The starting design is a 67-residue minibinder that lays two helices against its target, a histidine kinase/HSP90-like ATPase domain-containing protein from Actinomycetota.

Target: MFPENSFRGKSTYSDNKQETPDSERGKVLDDKEDLIRLRLPADPFSQQVIRLAVYMIGSRMEFNLAQLEDLRIAVDEASSFTLSHTPGDGKIQVEIGPGEEYLEIILISIPSTDCQGHLAMPASLSRLIMESVVDAVDIKNEEDLCRISLRKKSPFQEVSTI

Starting design: MFELIAMALYRQSKRLNIKSVRLETDEDGREYISVDMMVDEDGKEEEELFFLYTIEDAAELADEYDR

Predicted complex (target, then binder):
């Protein structure tokens, strides 16, 4: 008669209770297949493509019409600012990440350049506008980098609480 | 453009301690934004009226209350 193994080796749940802080720094893996990435010409018409993409994704996330209009305002402003820092032979990259807590939109100039003499609006004013319509705005505008991050709270995360 | 700026100020009026925001036109026909808000002057909070005639005027106000 064989006494049973003391252990099944229940490797359930990662037996290890220590969670390594995975690298938010790396951003290596996005959230699965939900991330949408666009790389577009440095051309004002690209703004229309970005607007439509964000509208469609936001609609699928069930943002209401007022929230979709807020997203349009934020994206129009963010793309205008980013394009003004993108040389004419450059690209603008847009990453649209729907998530459980918020929709995140990131715009990046490729390459970034100092203003080409047609600066449209100061960064503080652009941020004021974007902050009036989304929940978080981060603007990095350095000599070699122009990156804007927008976050709008997902419409279905407010579980009813009393 | 001034409509968008006025909307942004209005929506953030609680955070910025703004009493009112209006789009107005002066006697020369120039549009401006009239902002009535409480500001910290010499360590005291005082009500002041600002007239924003340019984008730079609005940016200066936005800089003062950068998140």

Every structure and effect on binding described here is computed, not measured. Residues numbered 70 and above belong to the target, and all others to the binder.

The binder's first helix sets I5, M7, A8 and L9 against a hydrophobic patch formed by target I73, L125, L128, I129 and V133, while R11 and Q12 make polar contacts alongside. The second helix covers target P122, S124, L125 and L128.

The first variant combines R15L, I55F and R67Q. All three original residues only graze the target: R15 at L128 and E131, I55 at P122 and L125, and R67 at E131. The computed verdict on binding is strongly unfavorable. No reliable pose emerges. Losing two positive charges near E131 may matter, as may the bulk of phenylalanine.

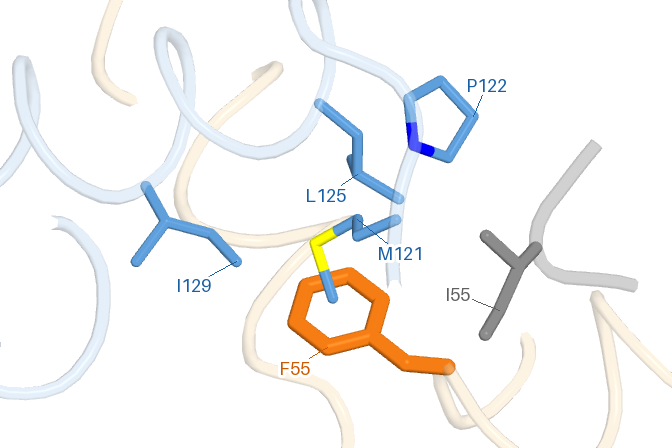
I55F near target P122 and L125, with the old side chain gray, the new one orange and target residues blue. The close-ups each come from a single predicted structure, whose polar contacts are dashed; only those that persist from model to model count as bonds in the text.

Next come L9I, L16Y and A59N. L9 rests on L128, L16 brushes it, and A59 sits against P122. This variant is predicted to bind far less strongly. Its placement is uncertain, but a larger, polar asparagine may be a poor neighbor for the proline ring.

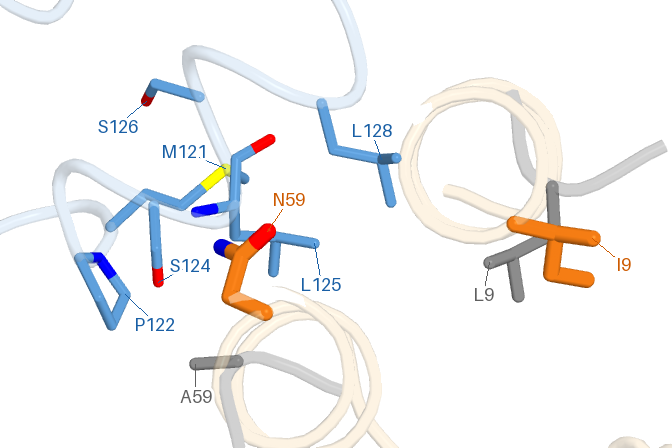
A59N and L9I beside target P122, L125 and L128.

L4Q changes a leucine lightly touching I73 and I129, and R11K an arginine that forms a salt bridge with D70, lies against S132 and hydrogen-bonds to its backbone. With both present, the modelled hold on the target loosens. The pose is unresolved. Lysine keeps the charge but may not bridge both partners as a guanidinium group can, and glutamine puts polarity beside hydrophobic residues.

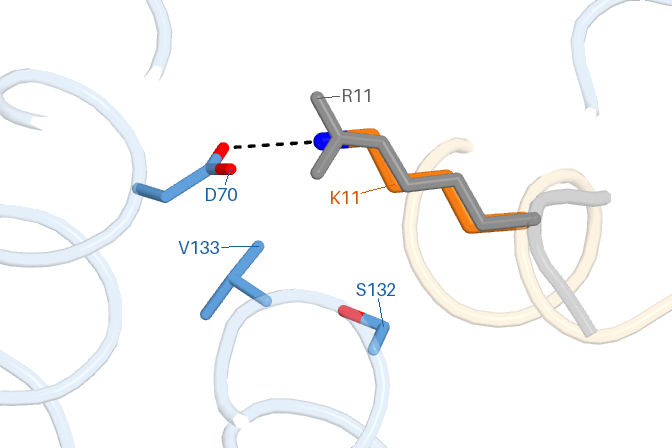
R11K with target D70, S132 and V133.

A8L, R11Q and D66F replace the alanine tucked against L128 and I129, that same arginine, and an aspartate paired with R127. Predicted affinity goes down sharply. There is no dependable complex to inspect, but both salt bridges lose their binder charge, and leucine probably crowds the alanine's space.

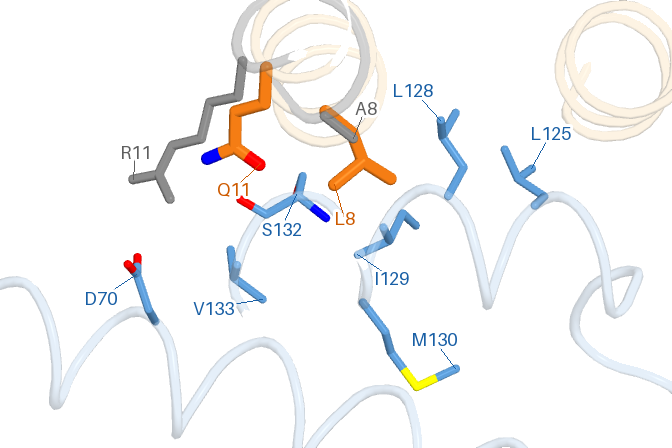
A8L and R11Q near target D70, L128, I129 and S132.

I55Q and D66Q revisit the light contact with P122 and L125 and the salt bridge to R127. Binding drops steeply, per the model. With no settled pose, I can only infer that glutamine is too polar at the first site, lacks a useful charge at the second, or both.

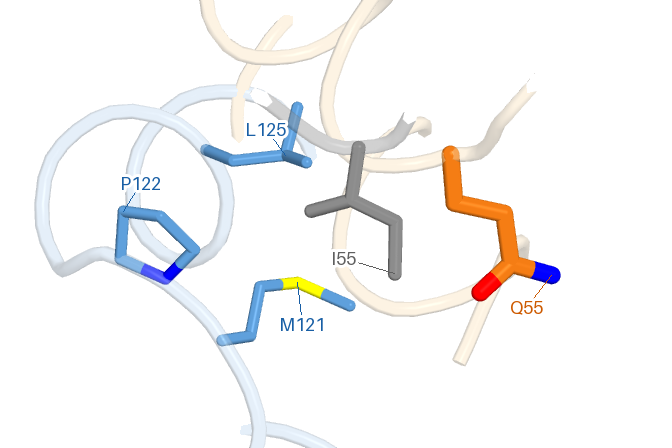
I55Q beside target M121, P122 and L125.

The next variant carries Q12M, T25I and A62L. Q12 hydrogen-bonds to the L128 backbone and leans on S132, A62 meets S124 and L128, and T25 lies in a strand with no lasting target contact. The predicted effect is strongly unfavorable. The binder finds no convincing position, and the contacts do not single out a cause.

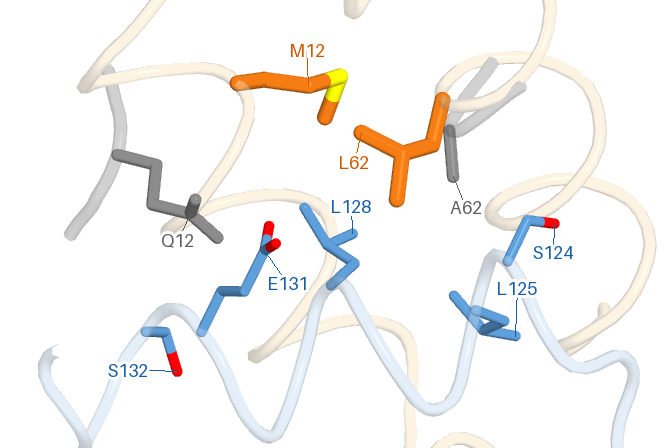
Q12M and A62L with target S124, L125, L128 and S132.

L9W, R11S and E56V alter the leucine on L128, the arginine spanning D70 and S132, and a second-helix glutamate without a steady partner. This variant is expected to bind much less strongly. The docking is doubtful; serine is presumably too short to replace arginine, and tryptophan may be oversized.

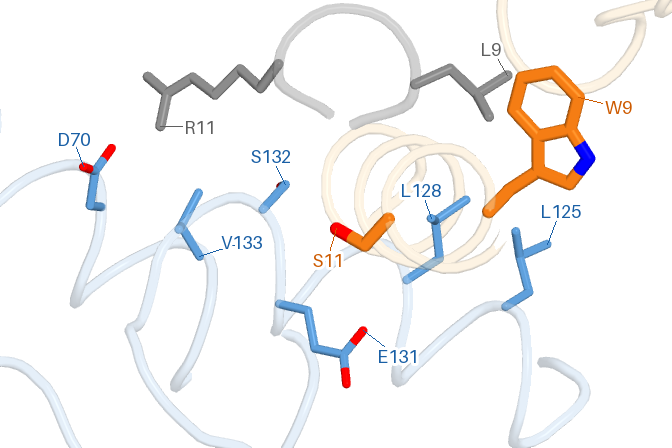
R11S and L9W near target D70, L128 and S132.

Q12M, at the glutamine touching L128 and S132, is now paired with R30N, at a strand residue off the interface. With this pair, the computed hold loosens greatly. No trustworthy pose results, leaving open whether the lost backbone hydrogen bond or the strand change is responsible.

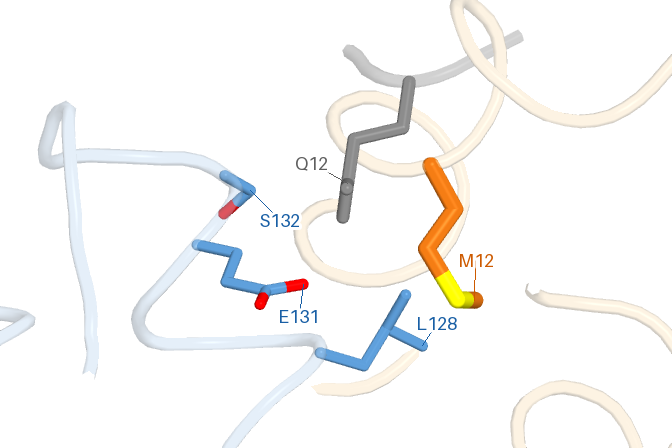
Q12M beside target L128, E131 and S132.

The same glutamine is replaced in Q12M with R22K, another strand position making no steady target contact. Predicted affinity goes up, and this becomes the running best. M12 lies across L128, E131 and S132, while K22 stays clear. Methionine's flexible, nonpolar chain may compensate for the hydrogen bond, but since it also appears in two much poorer variants, its value evidently depends on its companions.

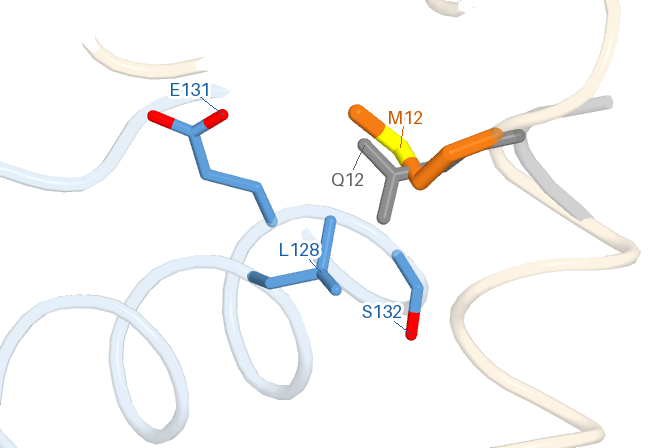
Q12M with target L128, E131 and S132.

Onto that design go L9F, S34I and A62L. L9 contacts L128, A62 contacts S124 and L128, and S34 is a strand residue away from the target. Binding rises, per the model, and all three join the running best. F9 stays on L128, L62 additionally reaches L125, and I34 makes no lasting contact. R11 regains its hydrogen bond to the S132 backbone, while one from the A59 backbone to S124 disappears. Fuller burial of the target leucines is a plausible reason, though A62L did not rescue its earlier combination.

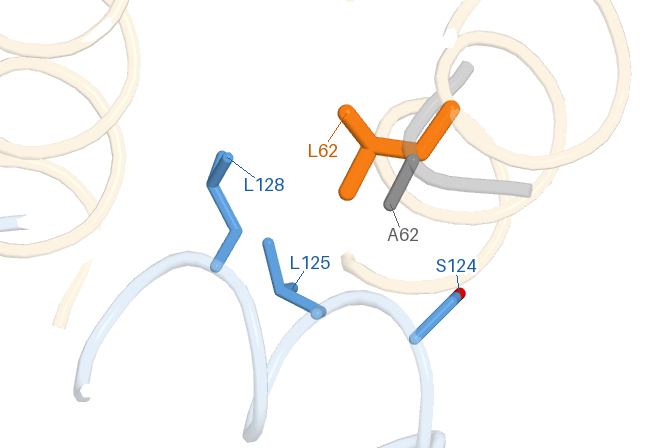
A62L against target S124, L125 and L128.

F2M, at the start of the first helix, comes with E47R in a strand; neither original residue steadily touches the target. The computed call is strongly unfavorable. The pose becomes uncertain, which interface contacts cannot explain; the binder's own fold may be disturbed.

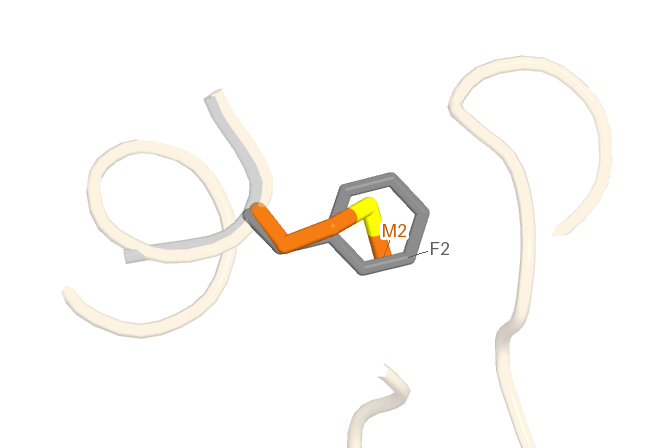
F2M, with no target residue close enough to draw.

I5L, L62K and D63E change the isoleucine on L125, the leucine covering S124, L125 and L128, and the aspartate hydrogen-bonded to S124. The variant is predicted to bind far more weakly. No clear arrangement forms. Burying lysine against leucines would be costly, and the longer glutamate may overshoot the serine.

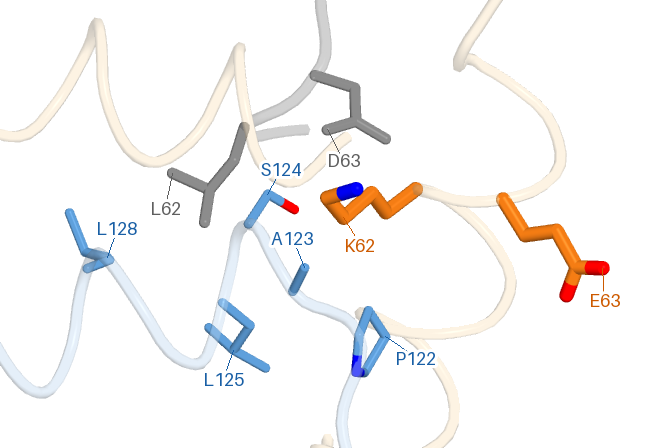
L62K and D63E near target S124, L125 and L128.

L4S, A8V and R11G all fall on the first helix, where L4 now rests on I73 and I129, A8 on L128 and I129, and R11 links D70 with S132. Together they greatly loosen the modelled hold. Without a credible pose the cause is conjecture, but two useful side chains shrink, and all three replacements favor a helix less.

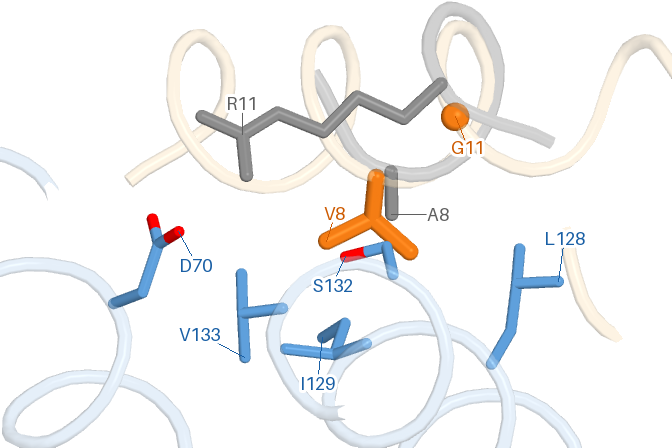
A8V and R11G near target D70, L128, I129 and S132.

N17G sits in a loop, E31P in a strand and E56Q in the second helix, and none of the old residues holds a target contact. Predicted affinity goes up, making this the running best. Q56 just brushes P122, and the other two remain off the interface. That hardly explains the gain; glycine and proline may suit the binder's local backbone, or shedding two negative charges may help.

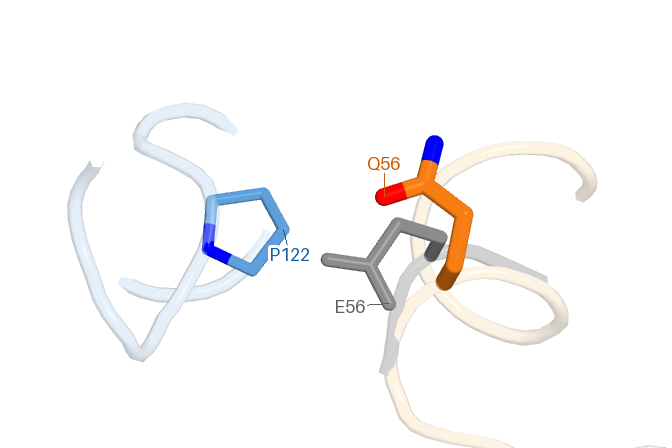
E56Q beside target P122.

R11V, L16Y and Q56L replace the arginine at D70 and S132, a leucine now seated on L128, and the glutamine grazing P122. Binding drops heavily, per the model. The placement is again unreliable. Valine can supply neither of arginine's polar interactions, though the other substitutions may contribute.

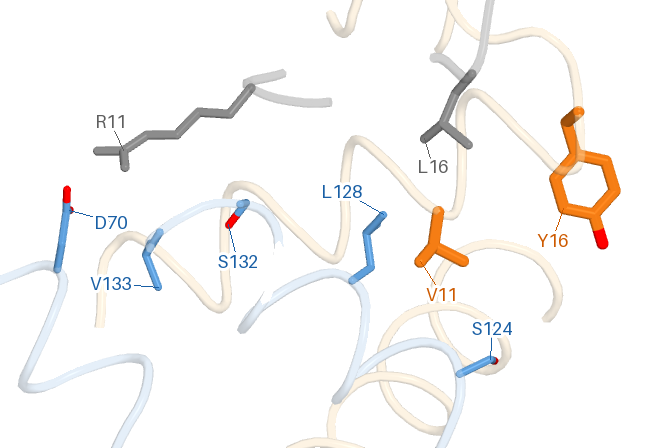
R11V and L16Y near target D70, L128 and S132.

A8D, L62F and D63E change the alanine against L128 and I129, the leucine over S124, L125 and L128, and the hydrogen bond donor's partner at S124, the binder's aspartate. The predicted effect is strongly unfavorable. No well-defined complex emerges. Aspartate would bury a charge in the hydrophobic patch, and phenylalanine may fit less readily than leucine.

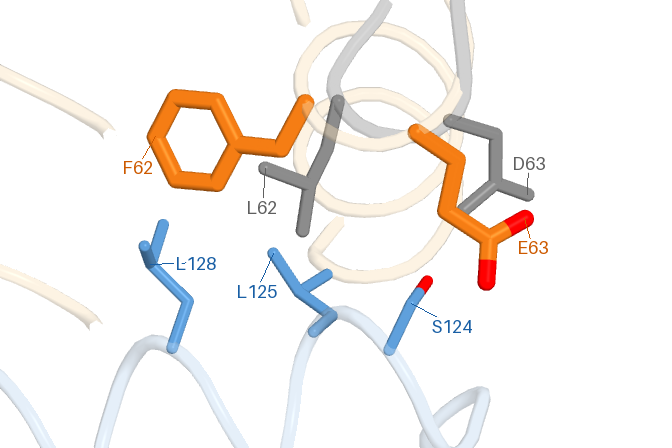
L62F and D63E near target S124, L125 and L128.

The best design overall therefore carries L9F, Q12M, N17G, R22K, E31P, S34I, E56Q and A62L. It is predicted to bind far better than the start, with a confidently modelled interface.

Final design: MFELIAMAFYRMSKRLGIKSVKLETDEDGRPYIIVDMMVDEDGKEEEELFFLYTIQDAAELLDEYDR

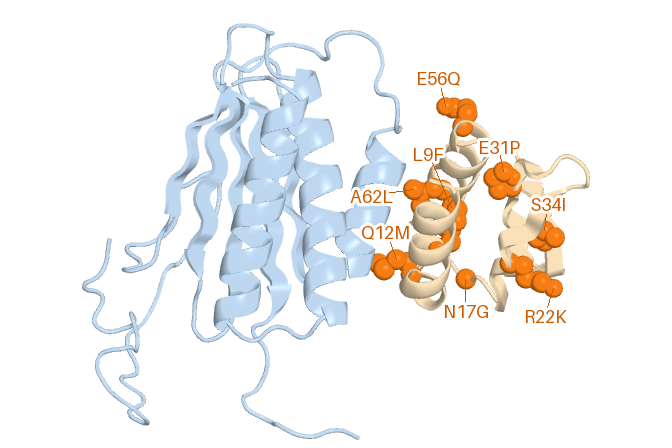
The final complex, with the target pale blue, the binder pale orange and side chains that differ from the start as orange spheres.

For this target, the predictions favor nonpolar coverage of L125, L128 and I129. In the best design, I5, A58 and L62 cover L125, while F9, M12, L16 and L62 surround L128, and a small alanine at 8 fits against L128 and I129. L4 and M7 extend the patch to I73 and V133, and I55 and A59 meet P122.

At the rim, the predictions favor arginine at 11 for D70 and the S132 backbone, and aspartate at 63 for S124; R15 adds a salt bridge to E131. They argue against replacing R11, even with lysine, against enlarging A8, and against putting charge at 8 or 62. Because substitutions always came in groups, these preferences are inferences, and positions off the interface can also shift the prediction substantially.